User: The target is a PAS domain-containing protein from Alphaproteobacteria: MKHPSSRELFQYWTALRGHRPAPERDEVDPGALRKVLGDSFVLTYDSRNGHPFRLAGTRLCGLFCRELKGASFLDLWDGASRPMAESLVEGVADEVSGMVVGVLAETATEPPLPLELLLLPLAHRMSVHARMIGVLAPLQTPYWIGIEPVQRLGLGTFRNLSPRIAPSLVPTIPERRGRPALVVLEGGRTD
The starting minibinder is: DDSDEITVTLTKKNAPKAIKDVIDILIERGADIRFIRLAERILKRAGEEIKKNGESVTLVFEFDD

The predicted pose of the binder on its target:
Amino acid sequence: MKHPSSRELFQYWTALRGHRPAPERDEVDPGALRKVLGDSFVLTYDSRNGHPFRLAGTRLCGLFCRELKGASFLDLWDGASRPMAESLVEGVADEVSGMVVGVLAETATEPPLPLELLLLPLAHRMSVHARMIGVLAPLQTPYWIGIEPVQRLGLGTFRNLSPRIAPSLVPTIPERRGRPALVVLEGGRTD
Amino acid sequence: DDSDEITVTLTKKNAPKAIKDVIDILIERGADIRFIRLAERILKRAGEEIKKNGESVTLVFEFDD
């Protein structure tokens, strides 16, 4: 994760859930997230209505130069990114696993703005298809934020949220059509 | 610090094979199973959209080591 707000929310969410798949929505304390609330949001999991924002922070709303509460999260995405964003939301809920996504924000007149999206499941009465919490925050702070509205989002990069390194270091891996890689295994430890 | 990435460009012609190749690479590199399932879901949805509109899409999958 590149953005401080994403790291803080993920650390809080991870601590809050403990050994459970996800924390309950009612356990989330806004006071504990005070510094990152401006970049944060809560979605209602509702495929028919495009997973509308239940809450959206002031800095996040500032990117779009409008309030987002009640707006469709999926309506922010355009072209092929919309159905992929839909699959992202459904997959995060179904797998009970968050994801970090590199996002490009498009405006009418300014260069594309790189954002980071963190999306995490929340349980409600033990259902993980009820709420989601996340961060959507700019990786740069151009002067026009809050002046020139972001009009649409594009998906680009999908990142694993399991930062733990396997118990052994993985040396340079033989290439297949790609590059040598180090691998991160879920359940491995880096302490 | 050390992260890996896989870049794939899906087209109407290559999408089924390219999706399989990405998933096979993620498995071989020991990526988290939930990340692999999420990636497969996203890739398959992108392939469905390409069948409808014919336009290519480029995706990047990055995982920490």
């Amino acid at each position: 994760m590149k953005h401080p707000s994403s790291r803080e929310l993920f650390q809080y969410w991870t601590a809050l859930r403990g050994h459970r798949p996800a924390p309950e929505r009612d356990e989330v304390d806004p006071g504990a997230l005070r510094k990152v609330l401006g970049d944060s949001f809560v979605l209602t999991y509702d495929s028919r209505n495009g997973h509308p924002f239940r809450l959206a922070g002031t800095r996040l709303c500032g990117l779009f130069c409008r309030e987002l509460k009640g707006a469709s999260f999926l309506d922010l995405w355009d072209g092929a990114s919309r159905p992929m964003a839909e699959s992202l939301v459904e997959g995060v809920a179904d797998e009970v696993s968050g994801m970090v996504v590199g996002v490009l924000a498009e405006t009418a007149t300014e260069p594309p703005l790189p954002l980071e999206l963190l999306l995490l499941p929340l349980a409600h009465r033990m259902s993980v298809h009820a709420r989601m919490i996340g961060v959507l925050a700019p990786l740069q702070t151009p002067y026009w934020i809050g002046i020139e509205p972001v009009q649409r989002l594009g998906l680009g990069t999908f990142r694993n949220l399991s930062p733990r390194i396997a118990p052994s270091l993985v040396p340079t891996i033989p290439e297949r059509r790609g590059r040598p890689a180090l691998v991160v295994l879920e359940g491995g430890r880096t302490d | 610090d050390d992260s890996d990435e896989i870049t794939v460009t899906l087209t109407k012609k290559n999408a089924p094979k390219a999706i399989k190749d990405v998933i096979d690479i993620l498995i071989e590199r020991g990526a988290d199973i939930r990340f692999i399932r999420l990636a497969e879901r996203i890739l398959k949805r992108a392939g469905e959209e390409i069948k409808k509109n014919g336009e290519s899409v480029t995706l990047v999958f990055e995982f920490d080591d």

Model: Every structure and outcome here is a computed prediction, with no laboratory measurement behind it.

User: The first step is G30F+D32N+I33V. In a binder loop, G30 grazes target V184 and D32 grazes target N160 and V184, while I33 in helix 2 has no stable contact. What does this do to binding?

Model: It is predicted to impair binding, so the starting design remains the current lead. Of the new residues, only N32 reaches the target, brushing G188. The binder shifts, its L38 leaves target E95, and its E62 loses a backbone hydrogen bond to target N160, which may explain the decline.

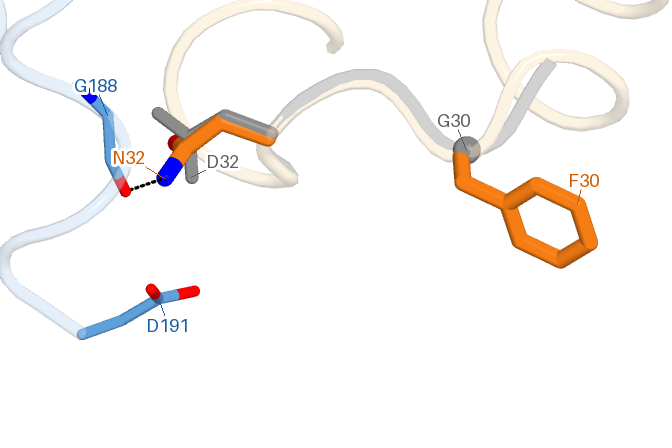
D32N and G30F near target G188 and D191, with old side chains gray, new ones orange and target residues blue. These views use one predicted model apiece and draw its polar contacts as dashes; the text follows the consensus of the predictions, so the two can differ.

User: Binder R41, in helix 2, lies against target S87, G91 and D94, forming a salt bridge with D94. F61 in strand 2 rests on target F158, and E28 in helix 1 has no regular partner. Where does E28N+R41I+F61M land relative to the current lead?

Model: Far below it in the predictions. The binder cannot be placed reliably, so its new contacts are unknown. Removing the salt bridge is a plausible cause, though three substitutions share the result.

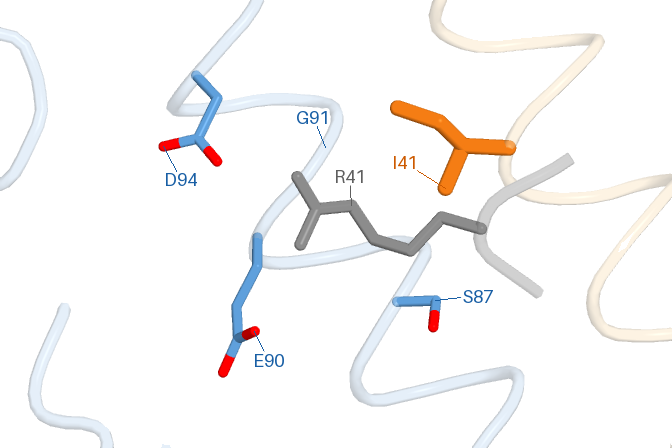
R41I beside target S87, E90, G91 and D94.

User: Does R41N alone, replacing that same partner of target D94, leave binding unchanged?

Model: No, predicted binding falls sharply. N41 only skims target S87, and binder R45 loses its packing there as the pose moves. Asparagine is short and neutral, so the site probably needs arginine's reach, its charge, or both.

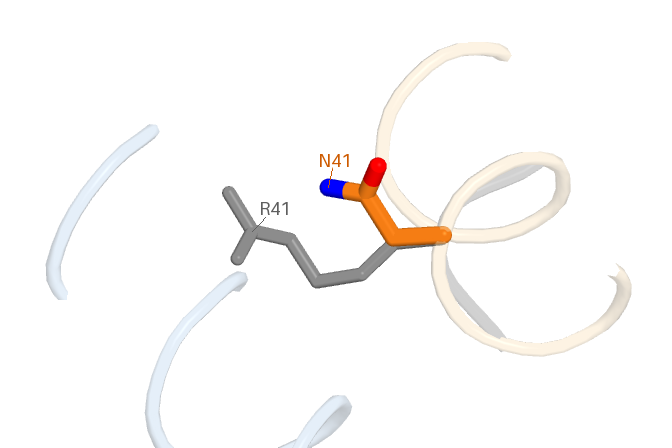
R41N, with the old binder superimposed on the new pose.

User: Binder loop residue D4 lightly touches target P180, R29 in helix 1 brushes target R176, and loop residue D64 grazes target N160 and V183. Would D4Q+R29L+D64E be expected to raise or lower binding?

Model: Neither; it would likely leave binding unchanged, and it is not kept. Q4 brushes target R179 and P180, E64 brushes target M1 and R164, and L29 has no lasting contact. Binder V60 loses its backbone bond to target G156, but mostly faint contacts replace other faint contacts.

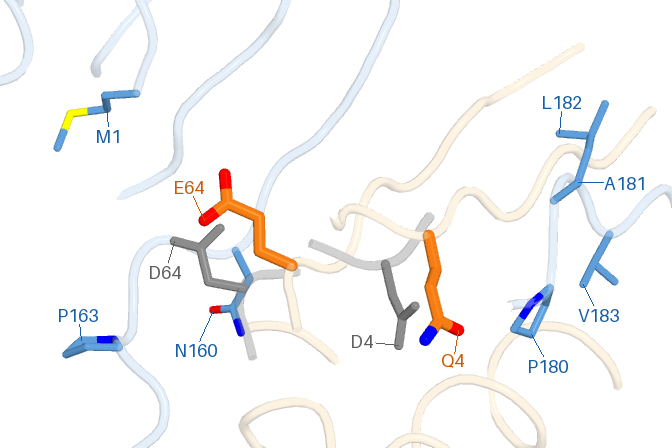
D64E and D4Q with target M1, N160, P180 and V183.

User: Binder D21 in helix 1 has no stable contact. In strand 2, V57 grazes target M84, while V60 packs against target T157 and makes backbone hydrogen bonds with G156 and F158. Explain what D21W+V57I+V60R does to binding.

Model: It enhances predicted binding and becomes the current lead. I57 sits against target A80 and M84, R60 keeps the contacts valine made, and W21 finds no partner. The larger isoleucine may cover that nonpolar patch better, although its contribution is not isolated.

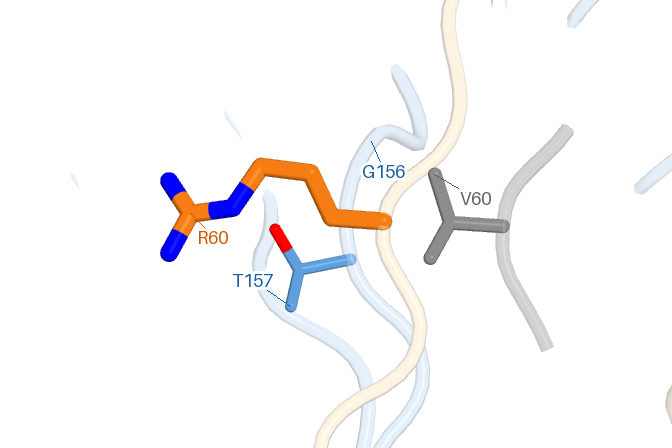
V60R alongside target G156 and T157.

User: In this lead, binder D64 has no persistent contact. Where does the D64E variant land?

Model: On par, as modelled, so D64 stays. E64 hydrogen-bonds to the backbone of target M1, but a bond between two chain ends may be too mobile to add much.

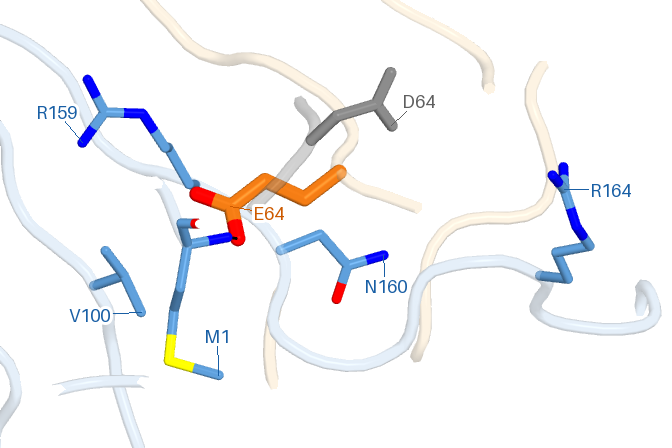
D64E with target M1, R159, N160 and R164.

User: Binder D2 in a loop and K17 in helix 1 lack stable contacts, and D32 just reaches target N160. Does D2S+K17I+D32Y leave binding unchanged?

Model: No, computed binding drops a long way. The pose shifts, and none of the new residues holds on to the target. The contacts do not explain a loss this large.

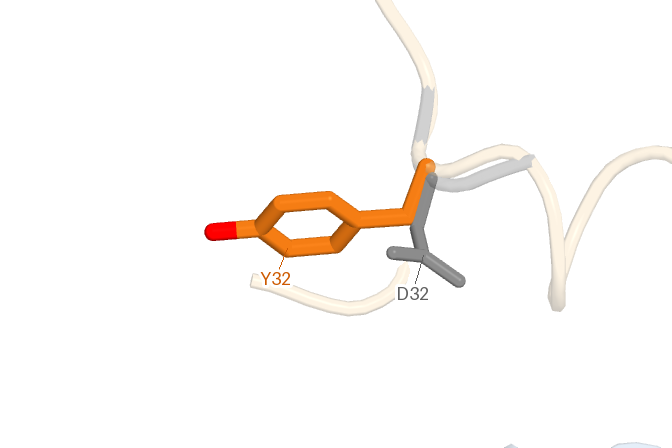
D32Y, with the old binder overlaid on the new pose.

User: Binder R29 grazes target R176, and R60 pairs with the target strand at G156 and F158. Binder E62 continues that pairing at F158 and N160, rests on T157 and R159, and forms a salt bridge with R159. Should R29K+R60D+E62D raise or lower binding?

Model: Lower it, according to the prediction. K29 brushes target I173 and the backbone pairing survives, but D62 lacks the salt bridge and the T157 contact. Those losses could matter, as could the charge reversal at binder position 60.

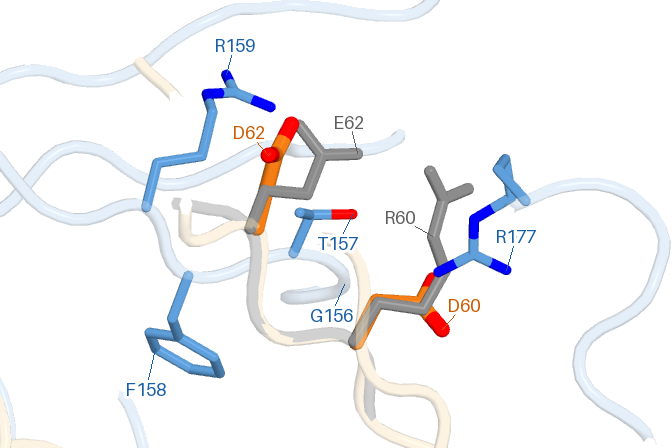
E62D and R60D beside target G156, T157, F158 and R159, with the old binder overlaid on the new pose.

User: Binder R41 still bridges to target D94 and F61 lies on target F158, while terminal D65 has no regular partner. What does R41M+F61Q+D65E do to binding?

Model: It severely impairs predicted binding, leaving no trustworthy pose to inspect. Methionine is long but cannot form the salt bridge, and glutamine replaces an aromatic contact with a polar group. Either could contribute.

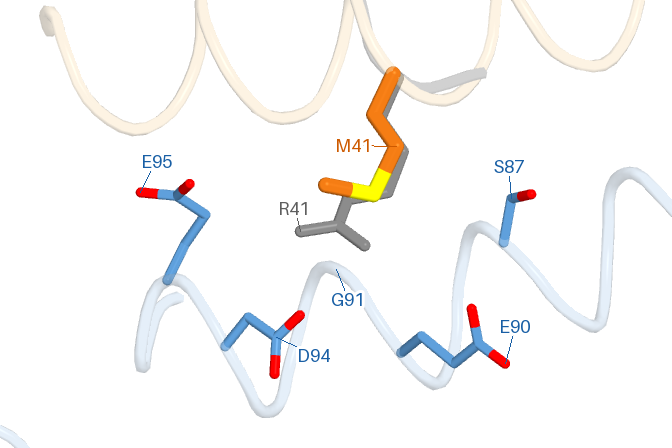
R41M, placed on the earlier design's pose, near target S87, G91 and D94.

User: Binder D4 currently makes no lasting contact. Where does D4E fall relative to the current lead?

Model: Level with it in the predictions, and it is not adopted. E4 only skims target A181 and T190, probably too lightly to matter.

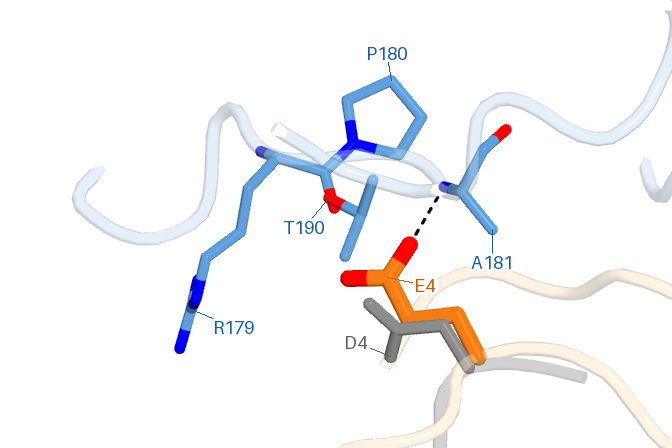
D4E near target R179, P180, A181 and T190, with the old binder overlaid on the new pose.

User: Binder L38, in helix 2, nestles against target G91, V92, E95 and M99. Does L38I leave binding unchanged?

Model: No, predicted binding goes up, and this becomes the current lead. I38 touches the same residues, but the binder shifts so that its I42 takes over target S87 from its R45. Isoleucine branches closer to the backbone, which may seat the helix better on this largely nonpolar patch.

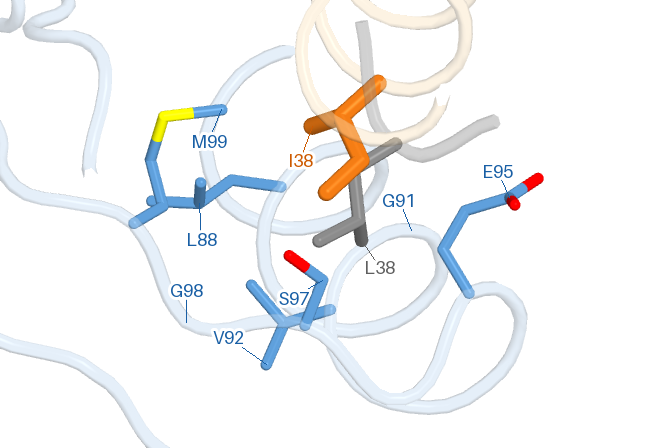
L38I among target G91, V92, E95 and M99.

User: In helix 2, binder R45 touches target P83 and forms a salt bridge with E86, while binder E49 rests on target A80 and P83. Loop residue K12 has no stable contact. Would you expect K12L+R45K+E49S to raise or lower binding?

Model: Lower it, most likely. K45 keeps target P83 without the salt bridge, S49 keeps only target A80, and binder R41 comes off target S87. Thinner coverage of the target helix may account for the predicted loss.

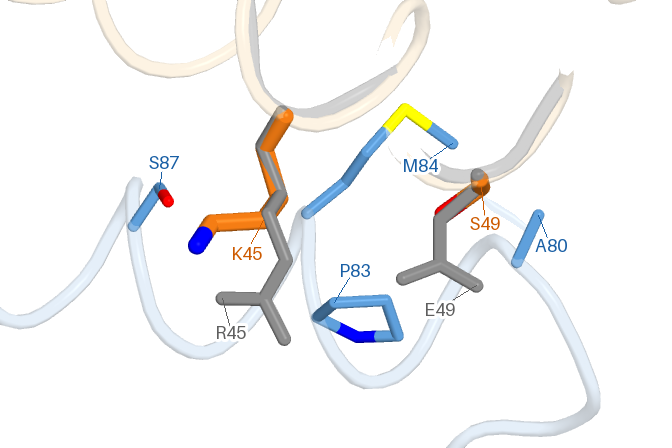
R45K and E49S by target A80, P83, M84 and S87, with the old binder overlaid on the new pose.

User: Binder I42 contacts target M84, S87, L88 and F158. One helical turn along, A46 meets target M84, and in the tail D64 grazes target M1, N160 and S162. What does I42L+A46V+D64N do?

Model: It greatly weakens modelled binding. L42 retains only target M84 and F158, V46 stays on M84, and N64 brushes target R164. Binder R41 and E49 also lose target S87 and A80, respectively. The reshaped side chains around M84 may keep the helices from fitting closely.

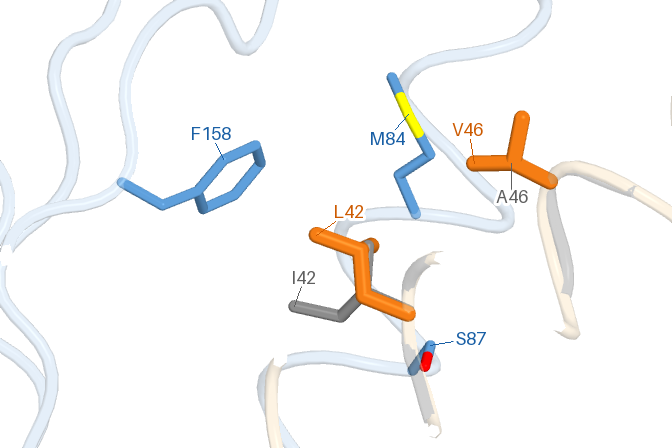
I42L and A46V against target M84, S87 and F158, with the old binder overlaid on the new pose.

User: Binder R45 and E62 still form salt bridges with target E86 and R159, respectively, and loop residue S56 has no regular partner. Where does R45K+S56P+E62D land?

Model: Above the current lead in the predictions, so it takes over. K45 lies on target P83 and M84 without the E86 bridge, while D62 keeps its backbone pairing and the R159 bridge. In the shifted pose, binder D4 gains a salt bridge to target R164, and binder G30 and D32 gain backbone hydrogen bonds to target I165 and N160. R45K and E62D each appeared in a losing step, so context seems to matter. P56 has no stable contact but might help by stiffening its loop.

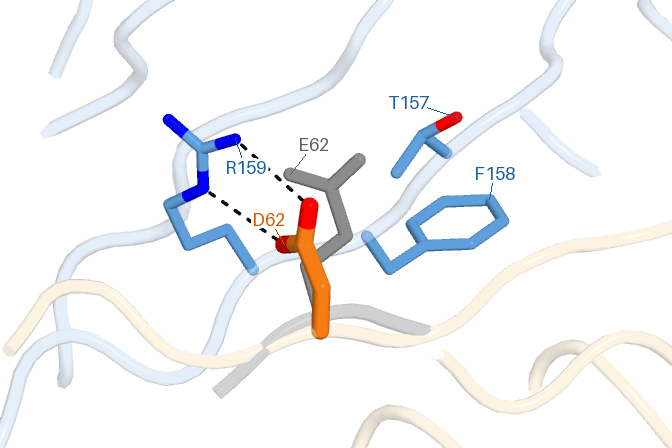
E62D next to target T157, F158 and R159, with the old binder overlaid on the new pose.

User: Binder F61 rests on target F158, D62 pairs with the target strand, and D65 now forms a salt bridge with target R164. Does F61M+D62T+D65F leave binding unchanged?

Model: No, predicted binding falls steeply. M61 grazes target V100 and V101, T62 pairs with the backbone of V100 instead, and F65 lies among target M1, F10, G98, M99 and V100. The bonds just gained by binder D4, G30 and D32 disappear. The new hydrophobic contacts apparently cannot make up for the displaced strand.

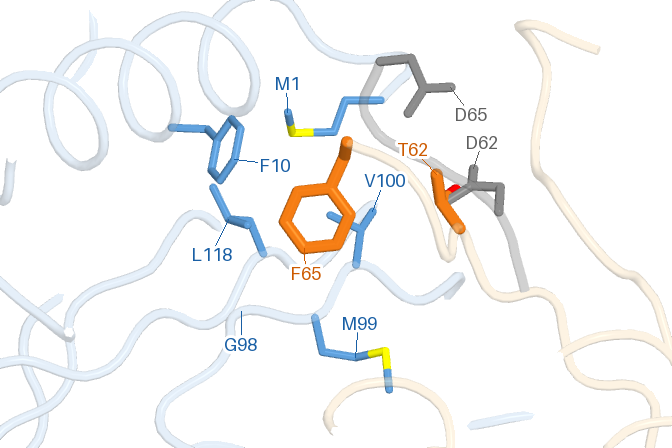
D62T and D65F with target M1, F10, M99 and V100, with the old binder overlaid on the new pose.

User: Binder R41 contacts target G91 and D94, I42 sits among target M84, S87, L88 and F158, and E49 touches target A80 and P83. Is R41S+I42Y+E49M expected to raise or lower binding?

Model: Lower it, most likely by a wide margin, and no reliable pose emerges. Serine gives up the salt bridge and tyrosine may be too bulky for isoleucine's site, but the effects cannot be separated.

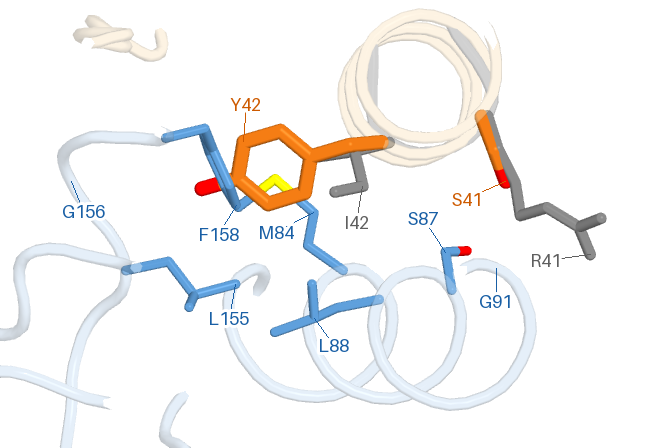
I42Y and R41S, placed on the earlier design's pose, near target M84, S87, L88 and F158.

User: Binder D2 has no lasting contact, while R41 and F61 still engage target D94 and F158, respectively. Explain what D2E+R41S+F61V does to binding.

Model: It is predicted to impair binding badly. E2 finds no partner, V61 still meets target F158, and S41 merely grazes target S87. The bonds from binder D4, G30 and D32 are lost too. As with R41N, the missing bridge to target D94 is a likely contributor.

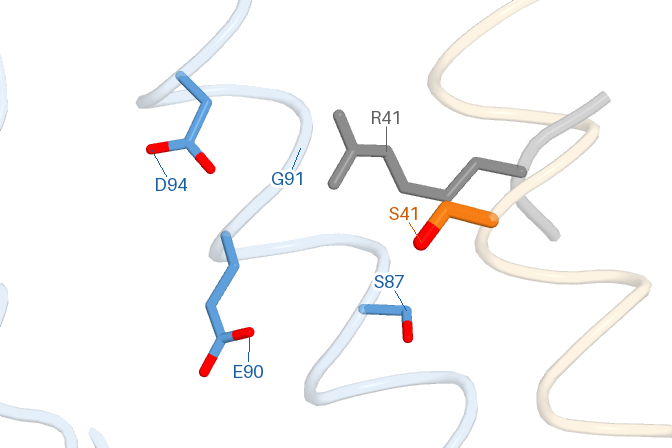
R41S opposite target S87, E90, G91 and D94.

User: Which design comes out best overall, and what does this target want from a binder?

Model: The best carries D21W+L38I+R45K+S56P+V57I+V60R+E62D and is predicted to bind far better than the start: DDSDEITVTLTKKNAPKAIKWVIDILIERGADIRFIRIAERILKKAGEEIKKNGEPITLRFDFDD

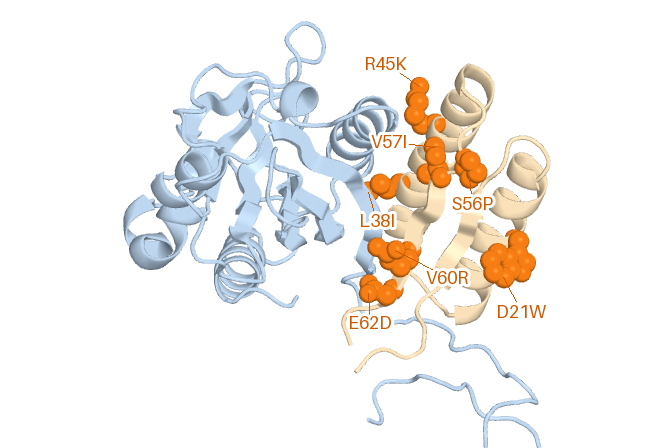
The final complex, with the target pale blue, the binder pale orange and side chains that differ from the start as orange spheres.

The predictions favor a binder that lays a helix along the target's helix and pairs a strand with the target's strand. On the binder helix, the clearest preference is arginine at 41, facing target D94: every variant lacking it fares far worse, including one with no other change. Isoleucine is favored over leucine at 38, against target V92 and M99. Binder F35, I42 and the small A46 extend the nonpolar face across target M99, F158, L88 and M84, and binder R37 bridges to target E95, though positions 35 and 37 are never varied.

On the binder strand, the predictions favor backbone pairing from positions 60 and 62 to target G156, F158 and N160. The best design supports it with nonpolar side chains at 57 and 59 on target M84, phenylalanine at 61 on target F158, and an acid at 62 for target R159. The evidence here comes from contacts and combined substitutions, so it is less certain.

The predictions argue against replacing binder R41 with a neutral residue and, more tentatively, against reshaping I42, enlarging A46 or giving up F61. Lengthening an acidic side chain near the binder's ends, as in D4E or D64E, brings no predicted gain.